Side-chain replacements in a nanobody against a Pseudomonas carbon storage regulator

The starting design was a nanobody of 124 residues, modelled against the carbon storage regulator of an unclassified Pseudomonas, a small RNA-binding protein. Each replacement below was made on the best design at that point, called the working design. All structures and all effects on binding were computed, not measured, and may be mistaken. Residues are numbered sequentially along each chain, not by an antibody scheme.

Target sequence: MRHLVLTRRVGERLFLHVERDADPVKVLEQLQREGIMIETRDIRGGQVRLSIEAPSDVSIVREELGEWDVRETRGYRRPRTSDGE

Starting design: QVQLVESGGGLVQAGGSLRLSCAASRRLSDFRYMAWFRQAPGKEREFVAKIRISKGSTTYGDSVKGRFTISRDKGKNTVYLQMDSLKPEDTAVYYCAAQLDYDYYDDDDDGFYWGQGTQVTVSS

A model of the two together, with the target as the first chain:
């Protein structure tokens, strides 16, 4: 299990993906046994601080940093939020 | 907390080869991923290659697949980009990037680091 702390504002997303080099059976067993834990640690000034624990073969990526996975096809598209029309 | 220093850039003729190096200021085993990106003038930054440090598995951008190879040397805390069959379109500043393993994050650390870049110029 890996532990990560990060901050998100309203409307900001993060993505969890199973790594392409993972053993899918092992990842499924870990998820069935331990799950993914997400804890709100602090809420202040329009931000939430999250603590996330997940199997090591699950990547946790802020939406704006998704360029690391540019070659991985996702069926999900990021909805646009208001300001940029 | 982390410094990445690229080297090996330069001028090369089309069809030639170059090897870029990225030296990290801490152990490679402290990273989840290391990667190369590039940016040509007037273009957005483009993903080139990444390597998962623990497993050695690699991923490449479509424009470089089959021509570029990313590798790691944990003993030297260095990641390499071997660039073969270079084309004028590969001309760009190449950036080394790294993501810390989640075990090394703290509350204020986003865990991502970038080098300052090295110029690669491919002449026709």
């Amino acid at each position: 299990m890996r532990h990560l702390v990060l901050t998100r504002r309203v409307g900001e997303r993060l993505f969890l993906h199973v790594e392409r080099d993972a053993d899918p059976v092992k990842v499924l067993e870990q998820l069935q046994r331990e799950g993914i834990m997400i804890e709100t640690r602090d809420i202040r000034g329009g931000q939430v601080r999250l603590s996330i624990e997940a199997p090591s073969d699950v990547s946790i990526v802020r939406e704006e940093l998704g360029e690391w996975d540019v070659r991985e096809t996702r069926g999900y598209r990021r909805p646009r939020t208001s300001d940029g029309e | 907390q982390v410094q990445l220093v690229e080297s090996g850039g330069g001028l090369v003729q089309a069809g030639g080869s170059l090897r870029l190096s990225c030296a990290a200021s801490r152990r490679l085993s402290d990273f989840r991923y290391m990667a190369w990106f590039r940016q040509a003038p007037g273009k957005e930054r483009e993903f080139v290659a990444k390597i998962r440090i623990s497993k050695g598995s690699t991923t490449y951008g479509d424009s470089v697949k089959g021509r570029f190879t990313i590798s790691r040397d944990k003993g030297k805390n260095t990641v390499y980009l071997q660039m073969d069959s270079l084309k004028p379109e590969d001309t760009a500043v190449y950036y080394c990037a790294a993501q810390l393993d989640y075990d090394y994050y703290d509350d204020d650390d986003d865990g991502f680091y970038w080098g300052q870049g090295t110029q690669v110029t491919v002449s026709s």

In its modelled pose, the starting design used all three binding loops. From the first two, Arg32, Arg52 and Lys55 formed salt bridges with acidic target residues (Glu19, Asp21 and Asp57), while Tyr33 lay against target Glu19 and Trp68. The third loop was rich in aspartate and faced basic residues: Asp101 and Asp103 paired with target Arg2, and Asp107 with target Arg49. Among these acids, Tyr102 covered target Arg2, Leu4 and Ile60, Tyr105 touched Leu4, and Phe112 rested on Leu65 and Trp68.

1. With threonine in place of Lys50 in the second loop, the binder was predicted to hold the target less firmly, and the working design was kept. Lys50 had hydrogen-bonded to the backbone of target Trp68. The mutant's own contacts could not be modelled with confidence, but threonine is shorter and uncharged, and probably could not replace that bond.

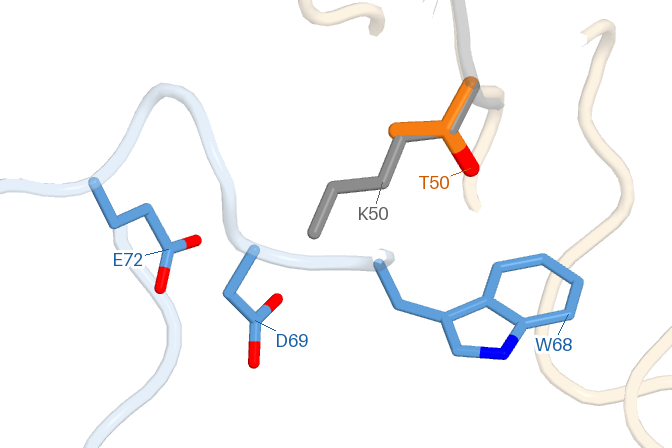
Threonine (orange) in place of binder Lys50 (gray), laid onto the earlier pose near target Trp68, Asp69 and Glu72 (blue). These views use one predicted model apiece and draw its polar contacts as dashes; some don't hold up in repeat predictions, and the text doesn't count them.

2. Consider glutamine in place of Asp101 in the third loop, which was predicted to worsen binding; the working design stood. Asp101 had formed a salt bridge with target Arg2. Glutamine is similar in shape but neutral, so the loss of charge pairing is a likely reason, although the mutant's pose was uncertain.

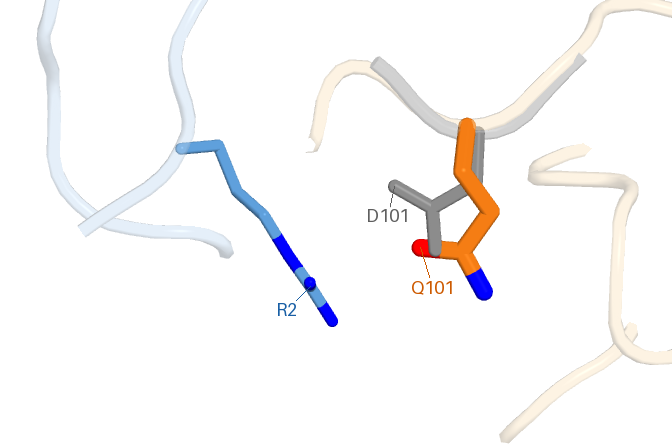
Glutamine in place of binder Asp101, laid onto the earlier pose beside target Arg2.

3. For this binder, arginine in place of Lys55 together with aspartate in place of Tyr105 was predicted to hinder binding, so neither was carried forward. Lys55 had bonded to the backbone of target Asp21 and paired with Asp57; Tyr105 had lain against Leu4. The new contacts were not resolved. Aspartate puts a charge where an aromatic ring had met a nonpolar side chain, which may have hurt, but the two effects cannot be separated.

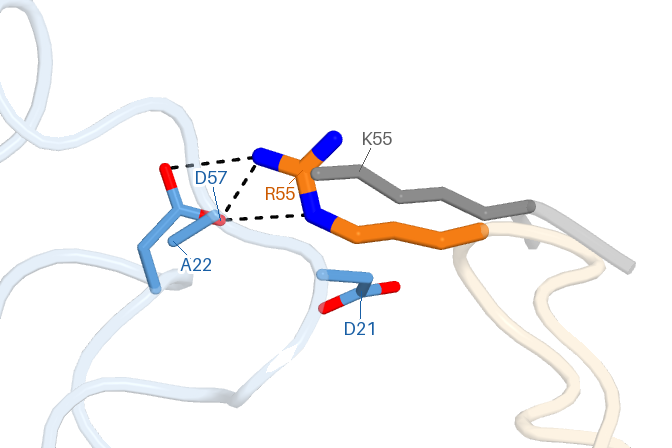
Arginine in place of binder Lys55, near target Asp21, Ala22 and Asp57.

4. Modeling suggested that, upon replacement of Arg32 by asparagine and Asp101 by glycine, the binder lost affinity for the target. The working design was unchanged. Arg32 had formed a salt bridge with target Glu19 and a hydrogen bond to the backbone of Ser56, and Asp101 had paired with Arg2. Both replacements remove a charge that had an opposite partner, a plausible cause, though the shares of each are unknown and the mutant's pose was unreliable.

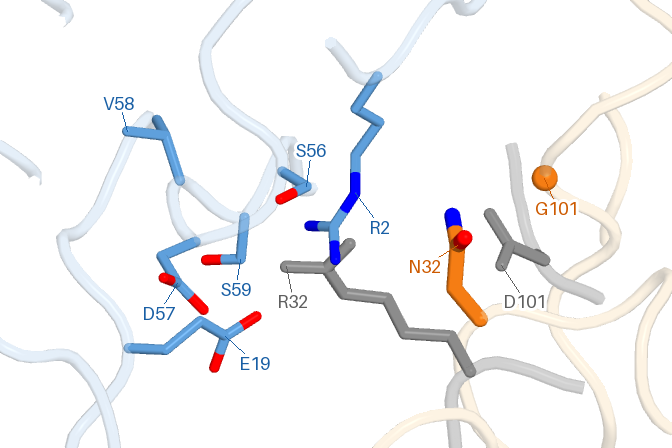
Asparagine in place of binder Arg32 and glycine in place of Asp101, near target Arg2, Glu19, Ser56, Asp57, Val58 and Ser59.

5. With glutamate in place of Gln99 in the third loop, the binder was predicted to hold the target less firmly, and the working design was retained. Gln99 had made only marginal contact with target Ile60 and Trp68. No dependable contacts were found for glutamate; a negative charge beside these largely nonpolar side chains may have been poorly accommodated.

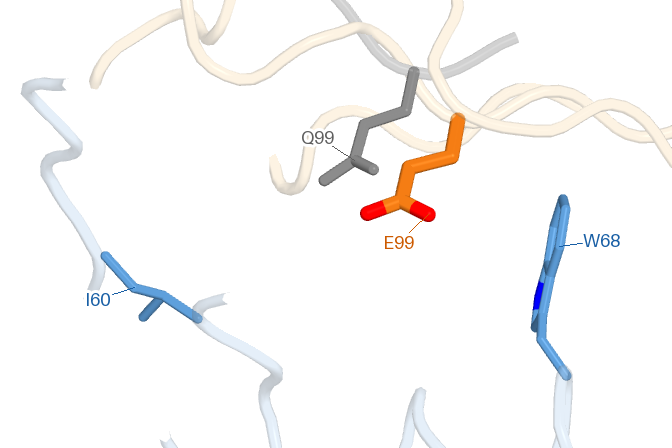
Glutamate in place of binder Gln99, near target Ile60 and Trp68.

6. Consider tyrosine in place of Asp101 with glutamate in place of Asp106, a pair predicted to worsen binding and therefore not kept. Asp101 had held its salt bridge with target Arg2, whereas Asp106 had only grazed Val5. The mutant's contacts remained unclear. Tyrosine has no negative charge to offer Arg2, which may explain the loss, but the pair was not split.

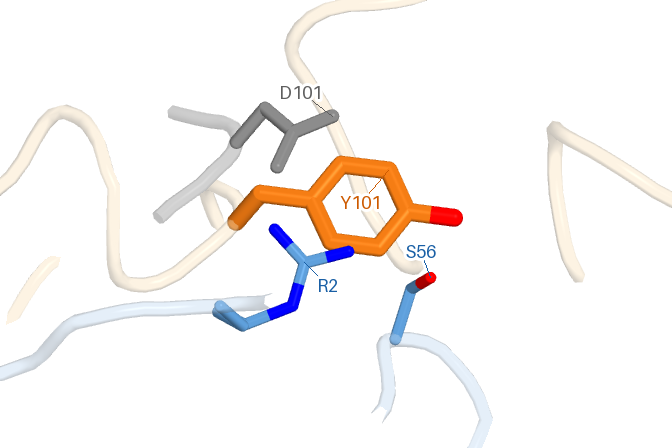
Tyrosine in place of binder Asp101, near target Arg2 and Ser56.

7. For this binder, isoleucine in place of Tyr105 together with leucine in place of Asp106 was predicted to help binding, and the double mutant became the working design. Ile105 still lay against target Leu4, while Leu106 made no lasting contact. Nearby, Asp101 now also packed against Arg2, and Asp103 gained a hydrogen bond to the backbone of His3. Isoleucine suits a nonpolar neighbor such as Leu4, but the credit cannot be divided between the two replacements.

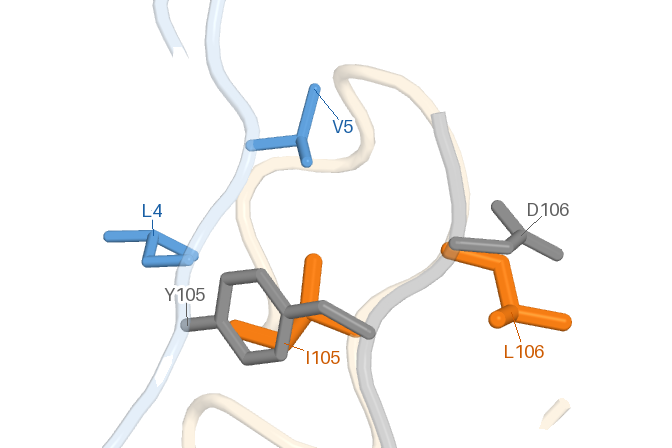
Isoleucine in place of binder Tyr105 and leucine in place of Asp106, near target Leu4 and Val5.

8. Modeling suggested that, upon replacement of Asp103 by threonine, the binder lost much of its affinity for the target, and the working design stayed as it was. Asp103 had combined a salt bridge with target Arg2 and a hydrogen bond to the backbone of His3. The mutant's pose was not trustworthy, but threonine is neutral and cannot form the salt bridge, a likely part of the loss.

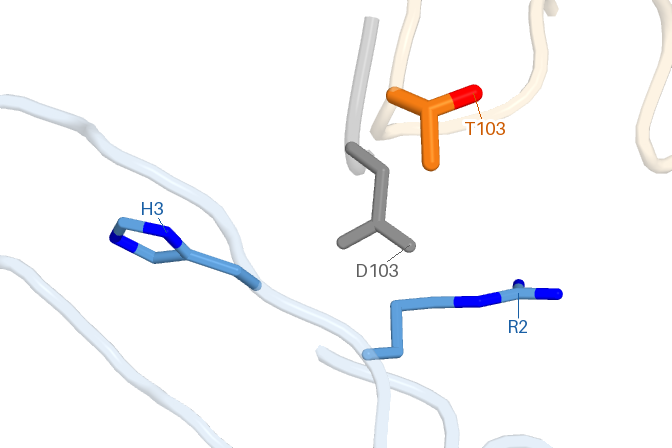
Threonine in place of binder Asp103, near target Arg2 and His3.

9. With glutamate in place of both Asp107 and Phe112, the binder was predicted to hold the target far less firmly; the working design was unaltered. Asp107 had paired with target Arg49, and Phe112 had rested on Leu65 and Trp68. Where the new side chains settled was uncertain. Glutamate keeps the charge at position 107 but removes the aromatic ring at 112, so the second change is the likelier culprit, though this mutant alone cannot show it.

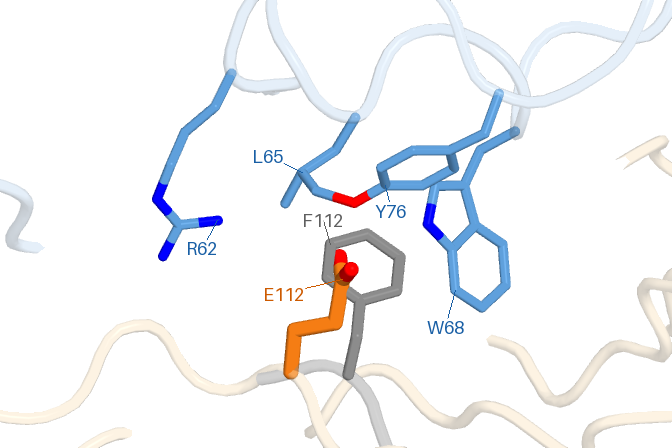
Glutamate in place of binder Phe112, near target Arg62, Leu65, Trp68 and Tyr76.

10. Consider glutamate in place of Phe112 alone, which was predicted to worsen binding greatly and was not kept. The ring's contacts with target Leu65 and Trp68 were again at stake, and no reliable replacement for them was modelled. This single mutant showed that the change at 112 was enough for a large predicted loss in this background, probably through lost nonpolar contact. The effect of glutamate at 107 stayed unresolved.

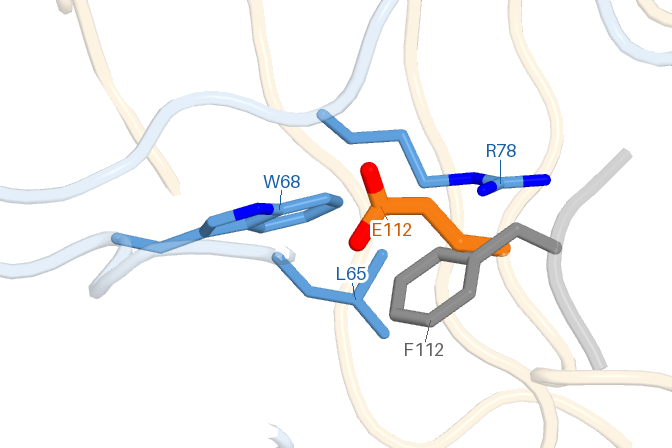
Glutamate in place of binder Phe112 as a single replacement, near target Leu65, Trp68 and Arg78.

11. For this binder, glutamine in place of Asp107 was predicted to help binding, and it was carried into the working design. The gain came despite the loss of the salt bridge between Asp107 and target Arg49, with no lasting target contact seen for Gln107 in its place. The contacts do not explain this result.

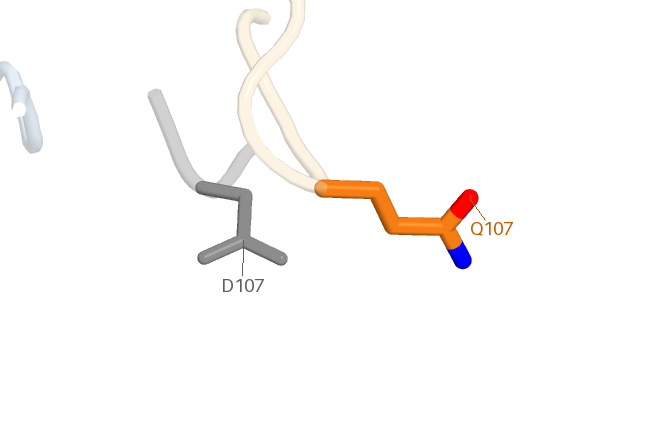
Glutamine in place of binder Asp107, with the old binder laid onto the new pose and no target residue close enough to draw.

12. Modeling suggested that, upon replacement of Asp110 by serine, the binder gained affinity for the target, and this mutant became the working design. Asp110 had only skimmed target Arg62; at Ser110, the binder's backbone hydrogen-bonded to Arg62. The whole pose shifted, and Arg32 gave up a hydrogen bond to the backbone of Val58. The smaller serine may have allowed a closer approach, but the shift makes any single cause uncertain.

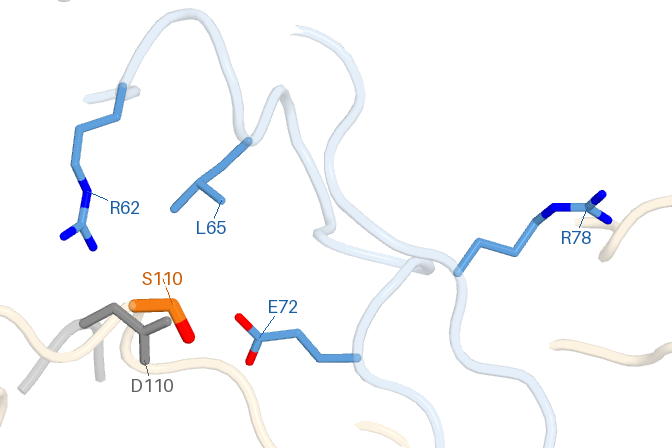
Serine in place of binder Asp110, near target Arg62, Leu65, Glu72 and Arg78.

13. With aspartate in place of Tyr33 and leucine in place of Gln107, the binder was predicted to hold the target far less firmly, and the working design was kept. Tyr33 had hydrogen-bonded to target Glu19 and packed against Glu19 and Trp68; Gln107, in the shifted pose, had hydrogen-bonded to Arg49. The mutant's contacts were not settled. Aspartate would bring a like charge toward Glu19, a probable handicap, but leucine's part is unknown.

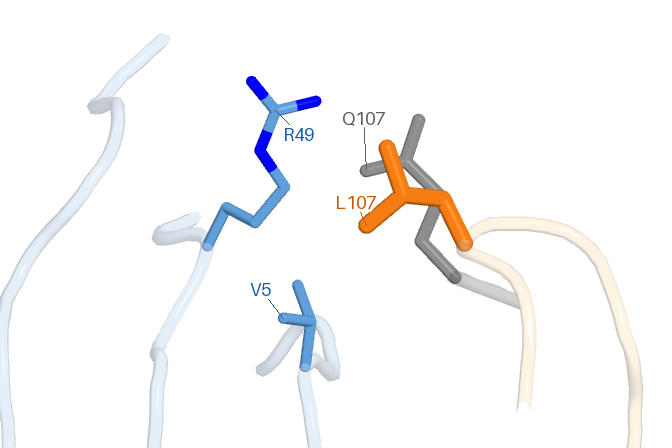
Leucine in place of binder Gln107, laid onto the earlier pose near target Val5 and Arg49.

14. Consider isoleucine in place of Tyr33 with glutamine in place of Gly111, a pair predicted to worsen binding greatly; the working design remained. Tyr33 had kept its contacts with target Glu19 and Trp68, and Gly111 had lain at the edge of Arg62. The model gave no firm placement for either new side chain. Isoleucine lacks both the ring and the hydroxyl of tyrosine, which may account for some of the loss, but the bulkier residue at 111 could also have contributed.

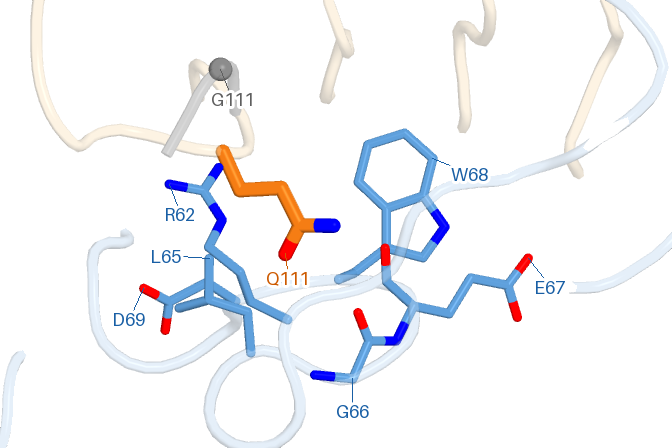
Glutamine in place of binder Gly111, laid onto the earlier pose near target Arg62, Leu65, Gly66, Glu67, Trp68 and Asp69.

15. For this binder, asparagine in place of Tyr102 was predicted to hinder binding severely, and it was not adopted. Tyr102 had packed against target Arg2, Leu4, Ser59 and Ile60 and hydrogen-bonded to the backbone of Ile60. The mutant could not be placed with assurance, but asparagine is small and polar and probably could not cover the same surface.

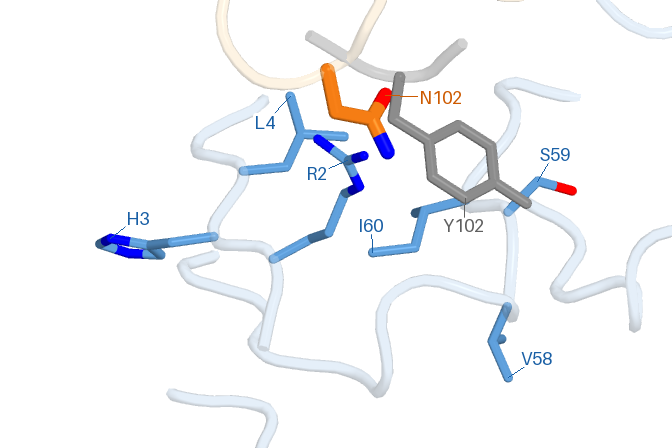
Asparagine in place of binder Tyr102, near target Arg2, His3, Leu4, Val58, Ser59 and Ile60.

16. Modeling suggested that, upon replacement of Gln99 by arginine and Phe112 by glutamate, the binder gained affinity for the target, and the double mutant became the working design. Gln99 had packed against target Trp68; Arg99 touched Leu65 and Trp68 and hydrogen-bonded to the backbone of Leu65 and Gly66. Glu112 kept contact with Trp68 but not with Leu65 or Glu67. The pose shifted again: Arg32 regained the backbone of Val58, and Phe47 packed against Trp68 and Asp69. Arginine's longer, polar side chain may have offset the lost ring, but arginine was not tested alone.

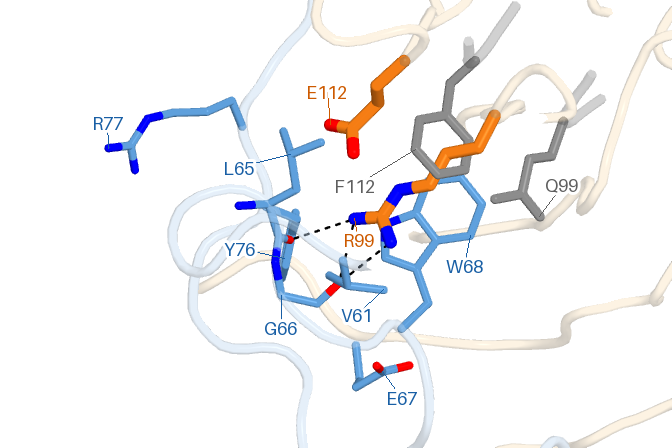
Glutamate in place of binder Phe112 and arginine in place of Gln99, near target Val61, Leu65, Gly66, Glu67, Trp68, Tyr76 and Arg77.

This last mutant was the best design overall, with predicted binding far better than that of the starting design. Its modelled interface carried moderate confidence.

Final design: QVQLVESGGGLVQAGGSLRLSCAASRRLSDFRYMAWFRQAPGKEREFVAKIRISKGSTTYGDSVKGRFTISRDKGKNTVYLQMDSLKPEDTAVYYCAARLDYDYILQDDSGEYWGQGTQVTVSS

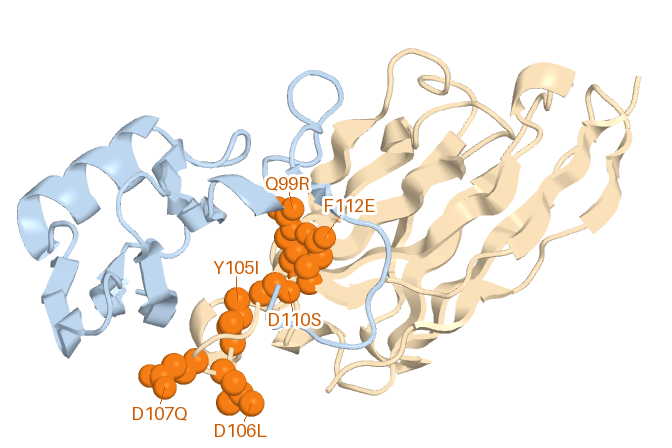
The whole final complex, with the target pale blue, the binder pale orange and the side chains that differ from the start shown as orange spheres.

What the predictions favor against this target is a binder that matches its charges and covers its nonpolar patches. Target Arg2 called for acids: every replacement of Asp101 was predicted to be worse, though only glutamine was tested alone, and threonine at 103 was much worse. Target Glu19, Asp21 and Asp57 faced basic side chains at 32, 52 and 55; changes at 32 and 55 were tried only in pairs, and 52 was never changed. Lysine was favored over threonine at 50.

Aromatic side chains appeared to matter at 102, where asparagine was costly, and at 33, where both losses came in pairs. Near target Leu4, isoleucine at 105 belonged to a favorable pair and aspartate to an unfavorable one. Acids were not favored everywhere in the third loop: glutamine at 107 and serine at 110 were each predicted to improve on aspartate.

Positions 99 and 112 are best considered together. Glutamate was unfavorable at 99, and glutamate at 112 was very costly while Gln99 was present, yet it was accepted alongside Arg99 in a later background that also carried Gln107 and Ser110. The predictions therefore advise against removing the ring at 112 on its own, against giving up the acids that face Arg2, and against placing an acid near Glu19.